# Mutating a minibinder against ribosomal protein uL29

An exposed phenylalanine, set among arginines and lysines, marks the largely helical site studied here on large ribosomal subunit protein uL29 of Gluconacetobacter diazotrophicus. An 80-residue minibinder lay against it, chiefly through its first and third helices. All structures and binding outcomes were computed, and none was tested by experiment.

Target: MAKATKPADLRAKTAEELEALLIDLKREQFNLRFQRATGQNEGQARVRTVRREIARVKTIASQALKKNAVGAGAPAAKS

Starting binder: PAALFRYIKEATEAPRALMGRPPRISRGTGRLMRDLDRKVAEIEALDVDSVEAVDKMFEALDMIDRLMMSVVRDHERAHQ

Backbone model:
């Protein structure tokens, strides 16, 4: 258990950091699925952990990226 | 979001690596591939920094997950 990322720690990250974290997790998820399909079925607990982490990061990253997006509503309405 | 879109474009090709040569793919997997290709084209036509593009990118992530599960299922059938 090197790191369990708390939701508050995720919200402290920049949109760029959240994006990078999401991509890293998605790449790990692909590798685990590839291992399963090729008969290298180790790390089933890791599969559940990665899935849970992706769901958490996806929600926060989506919100952060949209807040920084060009045309994210009229700035006067949301700033 | 450019990095996320780059990942999405790479990930459209990743399931093909699992299928190997020659894959037996179901019609459902083929449909998912075409739907994902179309979603990528929609994002490419948008400003990748726009809210609409970001929304479509997260839709594409869900489509990639569905595609990968479908490819794994096809692969397991082909190699039973």
């Amino acid at each position: 258990m090197a790191k369990a990322t708390k939701p508050a720690d995720l919200r402290a990250k920049t949109a760029e950091e959240l994006e990078a974290l999401l991509i890293d997790l998605k790449r790990e998820q692909f590798n685990l699925r590839f291992q399963r399909a090729t008969g290298q079925n180790e790390g089933q607990a890791r599969v559940r952990t990665v899935r849970r982490e992706i769901a958490r990061v996806k929600t926060i990253a989506s919100q952060a990226l949209k807040k920084n997006a060009v045309g994210a509503g009229a700035p006067a309405a949301k700033s | 979001p450019a990095a996320l879109f780059r990942y999405i474009k790479e990930a459209t090709e990743a399931p093909r690596a699992l299928m190997g040569r020659p894959p037996r793919i179901s019609r459902g997997t083929g449909r998912l591939m075409r739907d994902l290709d179309r979603k990528v084209a929609e994002i490419e036509a948008l400003d990748v920094d726009s809210v609409e593009a970001v929304d479509k990118m997260f839709e594409a992530l869900d489509m990639i997950d569905r595609l990968m599960m479908s490819v794994v299922r096809d692969h397991e059938r082909a190699h039973q």

Each mutant was made from the current lead, the best design so far, and its mutations were kept only if it took over that role. Mutated residues always belong to the binder.

## E10→Q/D65→N/H75→Q

Binder E10 formed a salt bridge with target R27, D65 paired with target K26 and R33, and H75 grazed target A37. These mutations produced far weaker predicted binding, with no reliable placement of the binder. Neutralizing acids opposite a basic surface may have contributed.

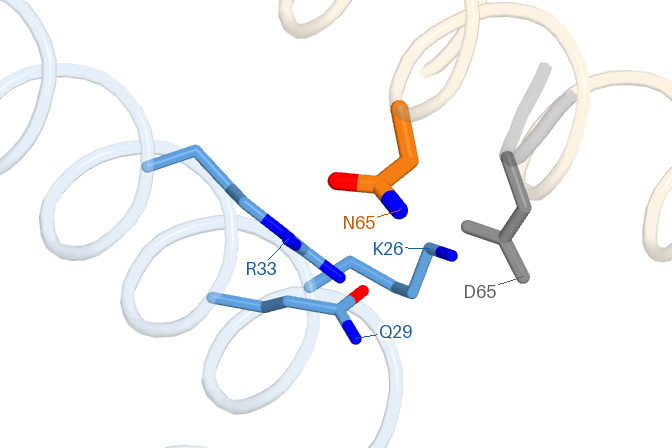
D65→N, with the old side chain gray, the new one orange, and target K26, Q29 and R33 blue. In every panel, a dashed line is a polar contact in that particular model; the text counts only contacts that most of the models share.

## F58→L/L61→F

In helix 3, F58 nestled among target L22, K58, A61, S62 and L65, while L61 skimmed target L22 and K26. The exchange was a setback for predicted binding. F61 settled against those same neighbors, but L58 reached only target K58 and S62. The new ring apparently could not compensate for the old one.

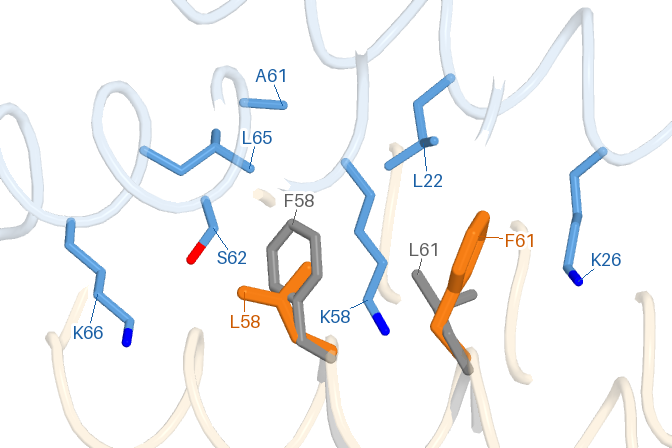
F58→L/L61→F beside target L22, K26, K58, A61, S62 and L65.

## L4→K/E10→D/S50→G/V51→L

L4 and E10 held target E19 and R27, while S50 and V51 lay along the target loop around A69. The modelled mutant engaged far less tightly than the current lead and had no dependable pose. A shorter acid or a floppier loop could have mattered, but neither was tested alone.

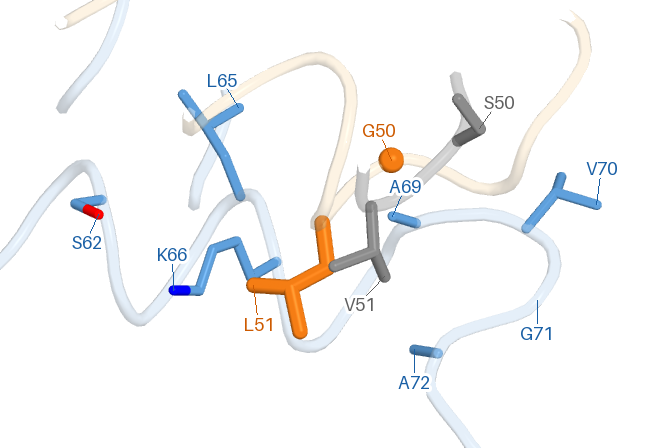
S50→G/V51→L, overlaid on the earlier pose, near target A69, V70 and A72.

## L4→M/Y7→H/A14→G

Along helix 1, L4 touched target E19, Y7 covered target I23, K26 and R27, and A14 met target F30. The result was much weaker predicted binding and an uncertain docking position. The smaller, more polar histidine may have covered its patch poorly.

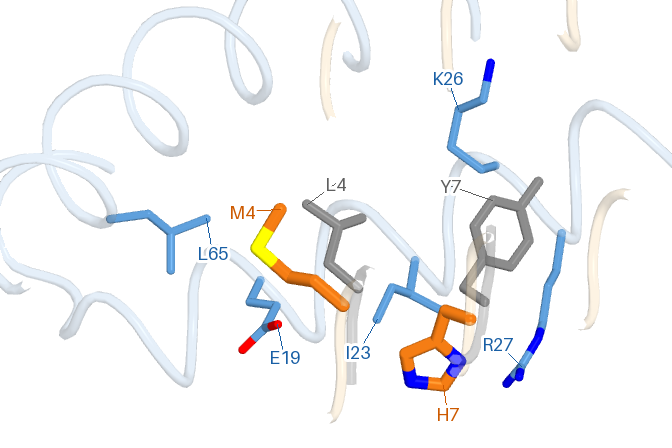
L4→M/Y7→H, overlaid on the earlier pose, near target E19, I23, K26 and R27.

## Y7→K/F58→Y/D65→G

Y7 and D65 both contacted target K26, and F58 occupied the patch around target L22. Together, the mutations were a large setback for modelled binding, leaving no credible pose. Adding a lysine and removing an acid plausibly suited this positively charged face badly.

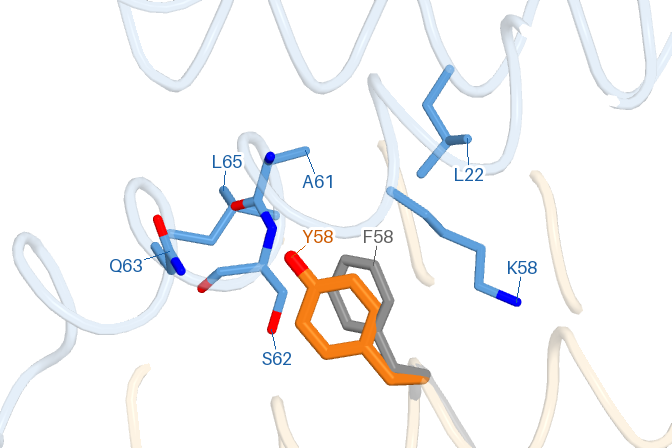
F58→Y, overlaid on the earlier pose, among target L22, K58, A61, S62 and L65.

## P15→A/E76→D

P15, within helix 1, brushed target F30, and E76 formed a salt bridge with target R36. This mutant was predicted to engage more tightly than the current lead, and replaced it. D76 kept the bridge, and binder A15 and A11 both rested on target F30, although binder D65 lost its pairing with target K26. Proline disrupts helical hydrogen bonding, so its removal may have seated the helix better.

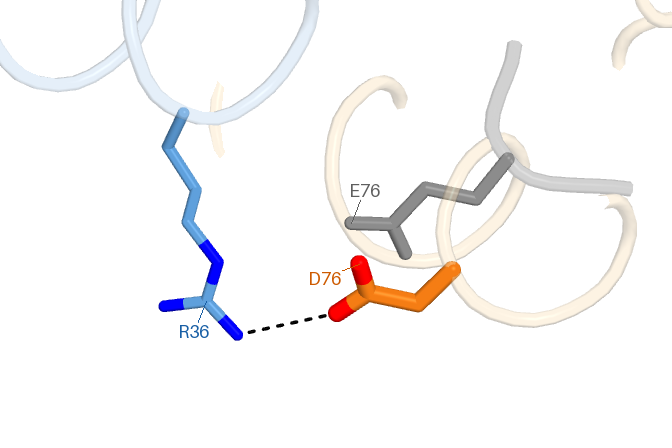
E76→D beside target R36.

## A3→P/Y7→F/G30→H

A3 lay at the edge of target E19 and I23, and G30, in helix 2, had no lasting contact. Y7 now also hydrogen-bonded to the backbone of target K26. The mutations produced tighter predicted binding and were carried forward. P3 leaned on target E19, while F7 preserved the ring's packing without the hydrogen bond, suggesting that the hydroxyl was dispensable. H30 stayed outside the interface.

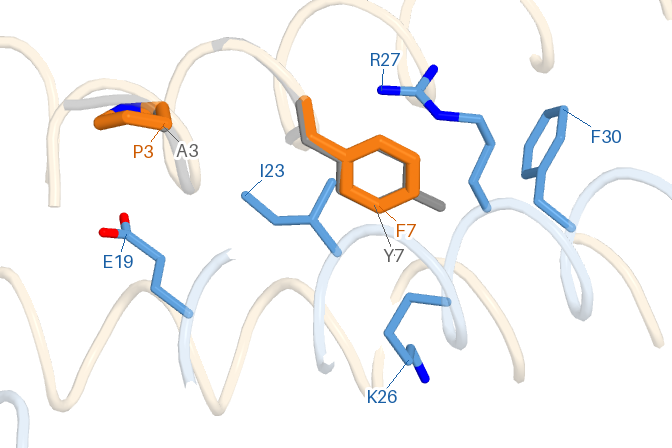
A3→P/Y7→F near target E19, I23, K26 and R27.

## P1→Y/M68→W

The terminal P1 scarcely reached target E19, whereas M68 fitted among target F30, R33 and F34. The pair was a major setback for predicted binding. Y1 met target E19, and W68 hydrogen-bonded to the backbone of target F30 but lost target F34. Binder A14, V51 and V54 also lost packing, so the bulky indole may have shifted the helices.

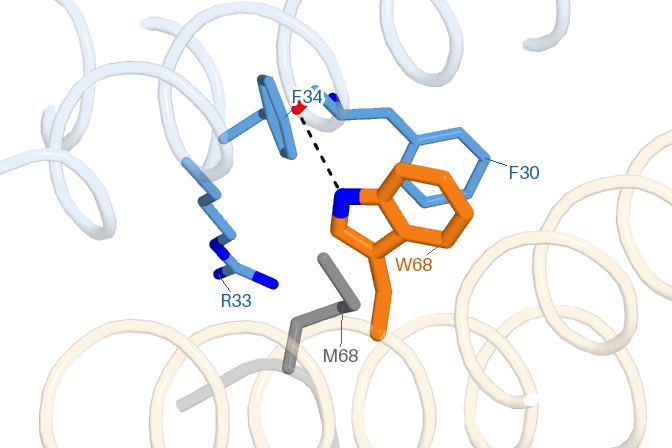
M68→W among target F30, R33 and F34.

## A15→R/F58→V

A15 now only grazed target F30, while F58 still filled its broad patch. The modelled mutant engaged far less tightly than the current lead. R15 lay against target F30, but V58 retained only target K58. Like leucine, valine was probably too small to replace the ring.

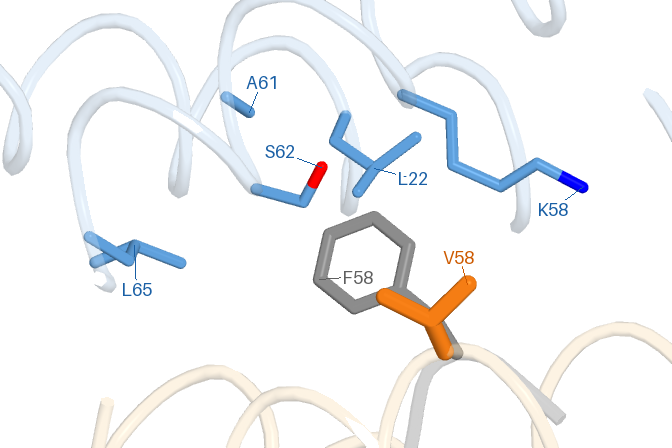
F58→V among target L22, K58, A61, S62 and L65.

## P1→S/F58→Y

P1 sat loosely by target E19, and the contacts of F58 included target A61. These mutations produced far weaker computed binding. S1 hydrogen-bonded to target E19, but binder P3 and L4 gave up interactions with that residue. Y58 lost target A61, perhaps because its hydroxyl fitted poorly. Either change could have been responsible.

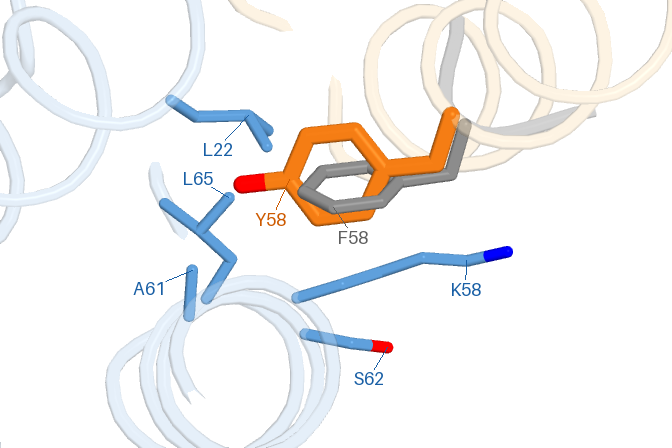
F58→Y beside target L22, K58, A61, S62 and L65.

## F5→L/A14→G/P22→M/P23→E

A14 rested on target F30, while F5 and the loop prolines made no persistent contact. The set was an improvement for predicted binding and became the current lead. G14 only skimmed target F30 and F34, and the other new residues stayed off the interface. Elsewhere, binder V51 gained a backbone hydrogen bond with target V70 and packing against target A72, and binder V72 reached target R33. The binder may have settled differently, since contacts at the mutated positions did not explain the gain.

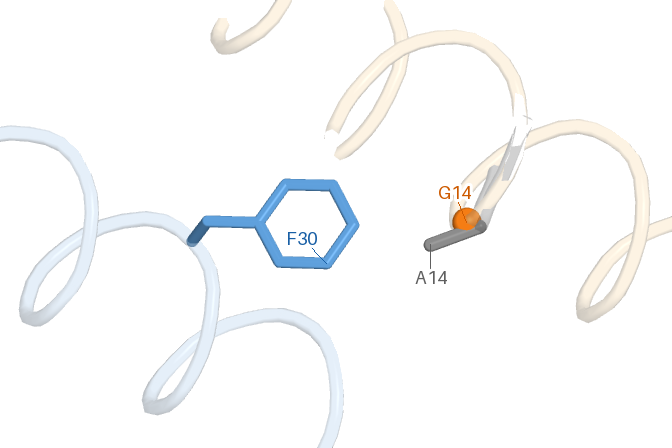
A14→G beside target F30.

## D49→V/D55→W

The backbone of loop residue D49 hydrogen-bonded to that of target V70, and D55 paired with target K66. This mutant was expected to engage less tightly than the current lead. W55 lay on target S62 and K66, but the salt bridge vanished, as did the backbone bonds to target V70. Added hydrophobic surface seemingly could not replace these polar links.

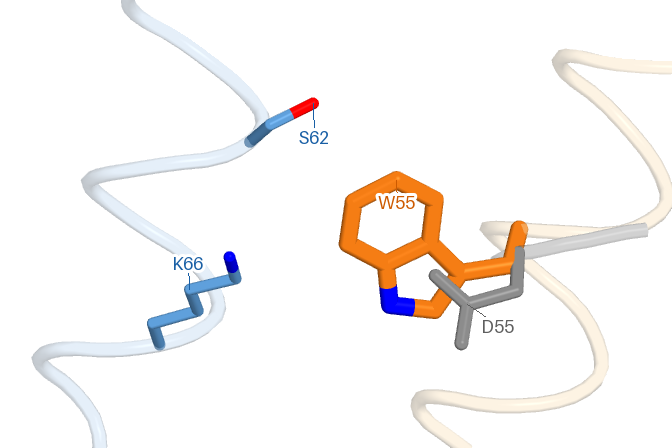
D55→W beside target S62 and K66.

## P3→R/A15→I/R21→K

P3 touched target E19, A15 brushed target F30, and R21 grazed target F34 and T38. The mutations produced weaker predicted binding. I15 gained packing against target F30, but R3 made only glancing contacts and K21 none that lasted. The distant backbone bonds to target V70 disappeared, suggesting a shift of the whole binder.

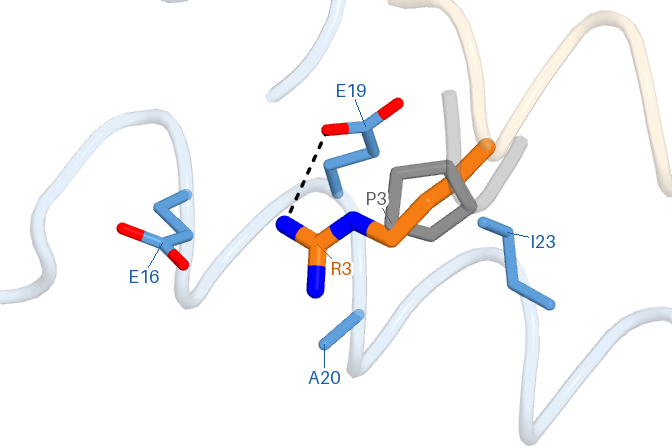
P3→R near target E16, E19, A20 and I23.

## F7→D/D49→I

F7 covered target I23, K26 and R27, and D49 held the backbone of target V70. The pair was a severe setback for modelled binding, with no trustworthy pose. Although its charge complemented the neighborhood, aspartate probably could not cover the isoleucine and the hydrocarbon stems of the basic residues.

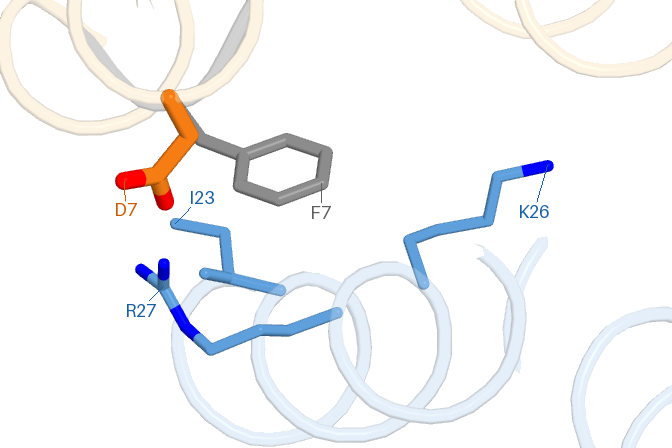
F7→D, overlaid on the earlier pose, near target I23, K26 and R27.

## D47→R/D49→E/L61→E

D47 and D49 adjoined target V70, and L61 now pressed against target L22 and K26. The mutant was predicted to engage far less tightly than the current lead and could not be placed reliably. Burying a charge beside target L22 was one plausible cost.

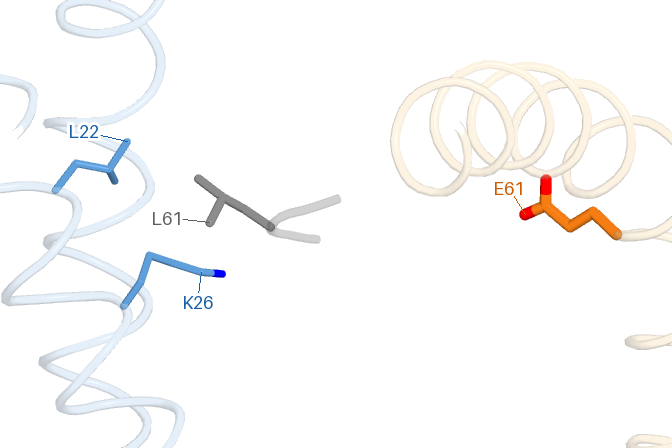
L61→E, overlaid on the earlier pose, near target L22 and K26.

## L4→F/S50→V/F58→K

L4 contacted target E19 and I23, S50 skirted target A69 and V70, and F58 spanned target L22 and L65. The mutations produced much weaker computed binding and an unresolved pose. Lysine likely suited the largely nonpolar patch poorly, especially beside target K58.

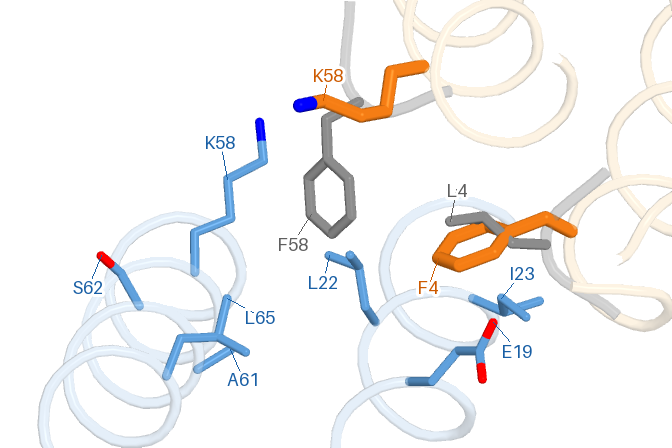
L4→F/F58→K near target E19, L22, I23, K58 and L65.

## A2→P/E10→Q/G14→I/D65→E

A2 grazed target E19, and G14 grazed target F30 and F34. E10 and D65 formed salt bridges with target R27 and R33, respectively. The set was roughly neutral for predicted binding and was not kept. Q10 lost its bridge, E65 preserved its own, and I14 rested on both target phenylalanines. Gains and losses may have cancelled.

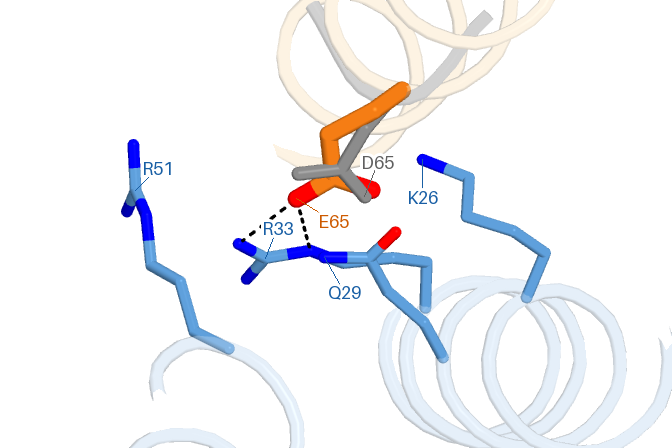
D65→E near target K26, Q29 and R33.

## P3→N/D55→L/L61→F/V72→F

P3 met target E19, D55 paired with target K66, L61 touched target L22 and K26, and V72 sat among target R33, R36 and A37. The modelled mutant engaged far less tightly than the current lead, without a convincing pose. Crowding by the new rings and loss of the acid were possible causes.

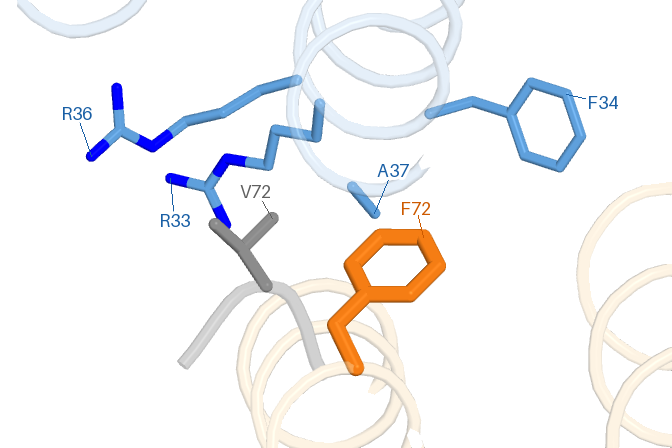
V72→F among target R33, F34, R36 and A37.

## The final design and what the target wants

The best design combined P15→A/E76→D, A3→P/Y7→F/G30→H and F5→L/A14→G/P22→M/P23→E. Its interface was modelled with confidence, and its predicted binding was far better than at the start.

Final binder: PAPLLRFIKEATEGARALMGRMERISRGTHRLMRDLDRKVAEIEALDVDSVEAVDKMFEALDMIDRLMMSVVRDHDRAHQ

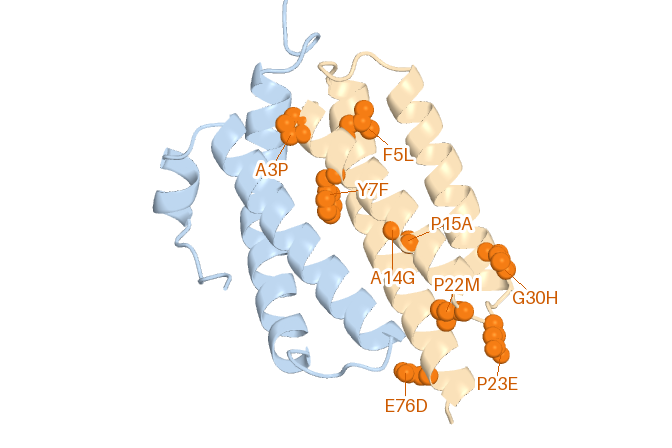
The final complex, with the target pale blue, the binder pale orange and side chains changed from the start as orange spheres.

Because mutations came in groups, preferences at single positions remain inferences. The predictions favored a closely fitted nonpolar center: phenylalanine at binder position 7 over target I23, K26 and R27, phenylalanine at 58 and leucine at 61 by target L22, and methionine at 68 against target F30 and F34. Around it they favored acids, with binder D55, D62, D65 and D76 facing target K66, K58, R33 and R36, respectively. The bridge from binder E10 to target R27 appeared more negotiable. Backbone hydrogen bonds from binder D49 and V51 secured target V70.

The predictions argued against proline at binder position 15, charges at 7, 58 or 61, bulky rings at 68 or 72, and hydrophobic replacements for D49 or D55. Every mutant that replaced binder F58, even with tyrosine, was predicted to bind more weakly.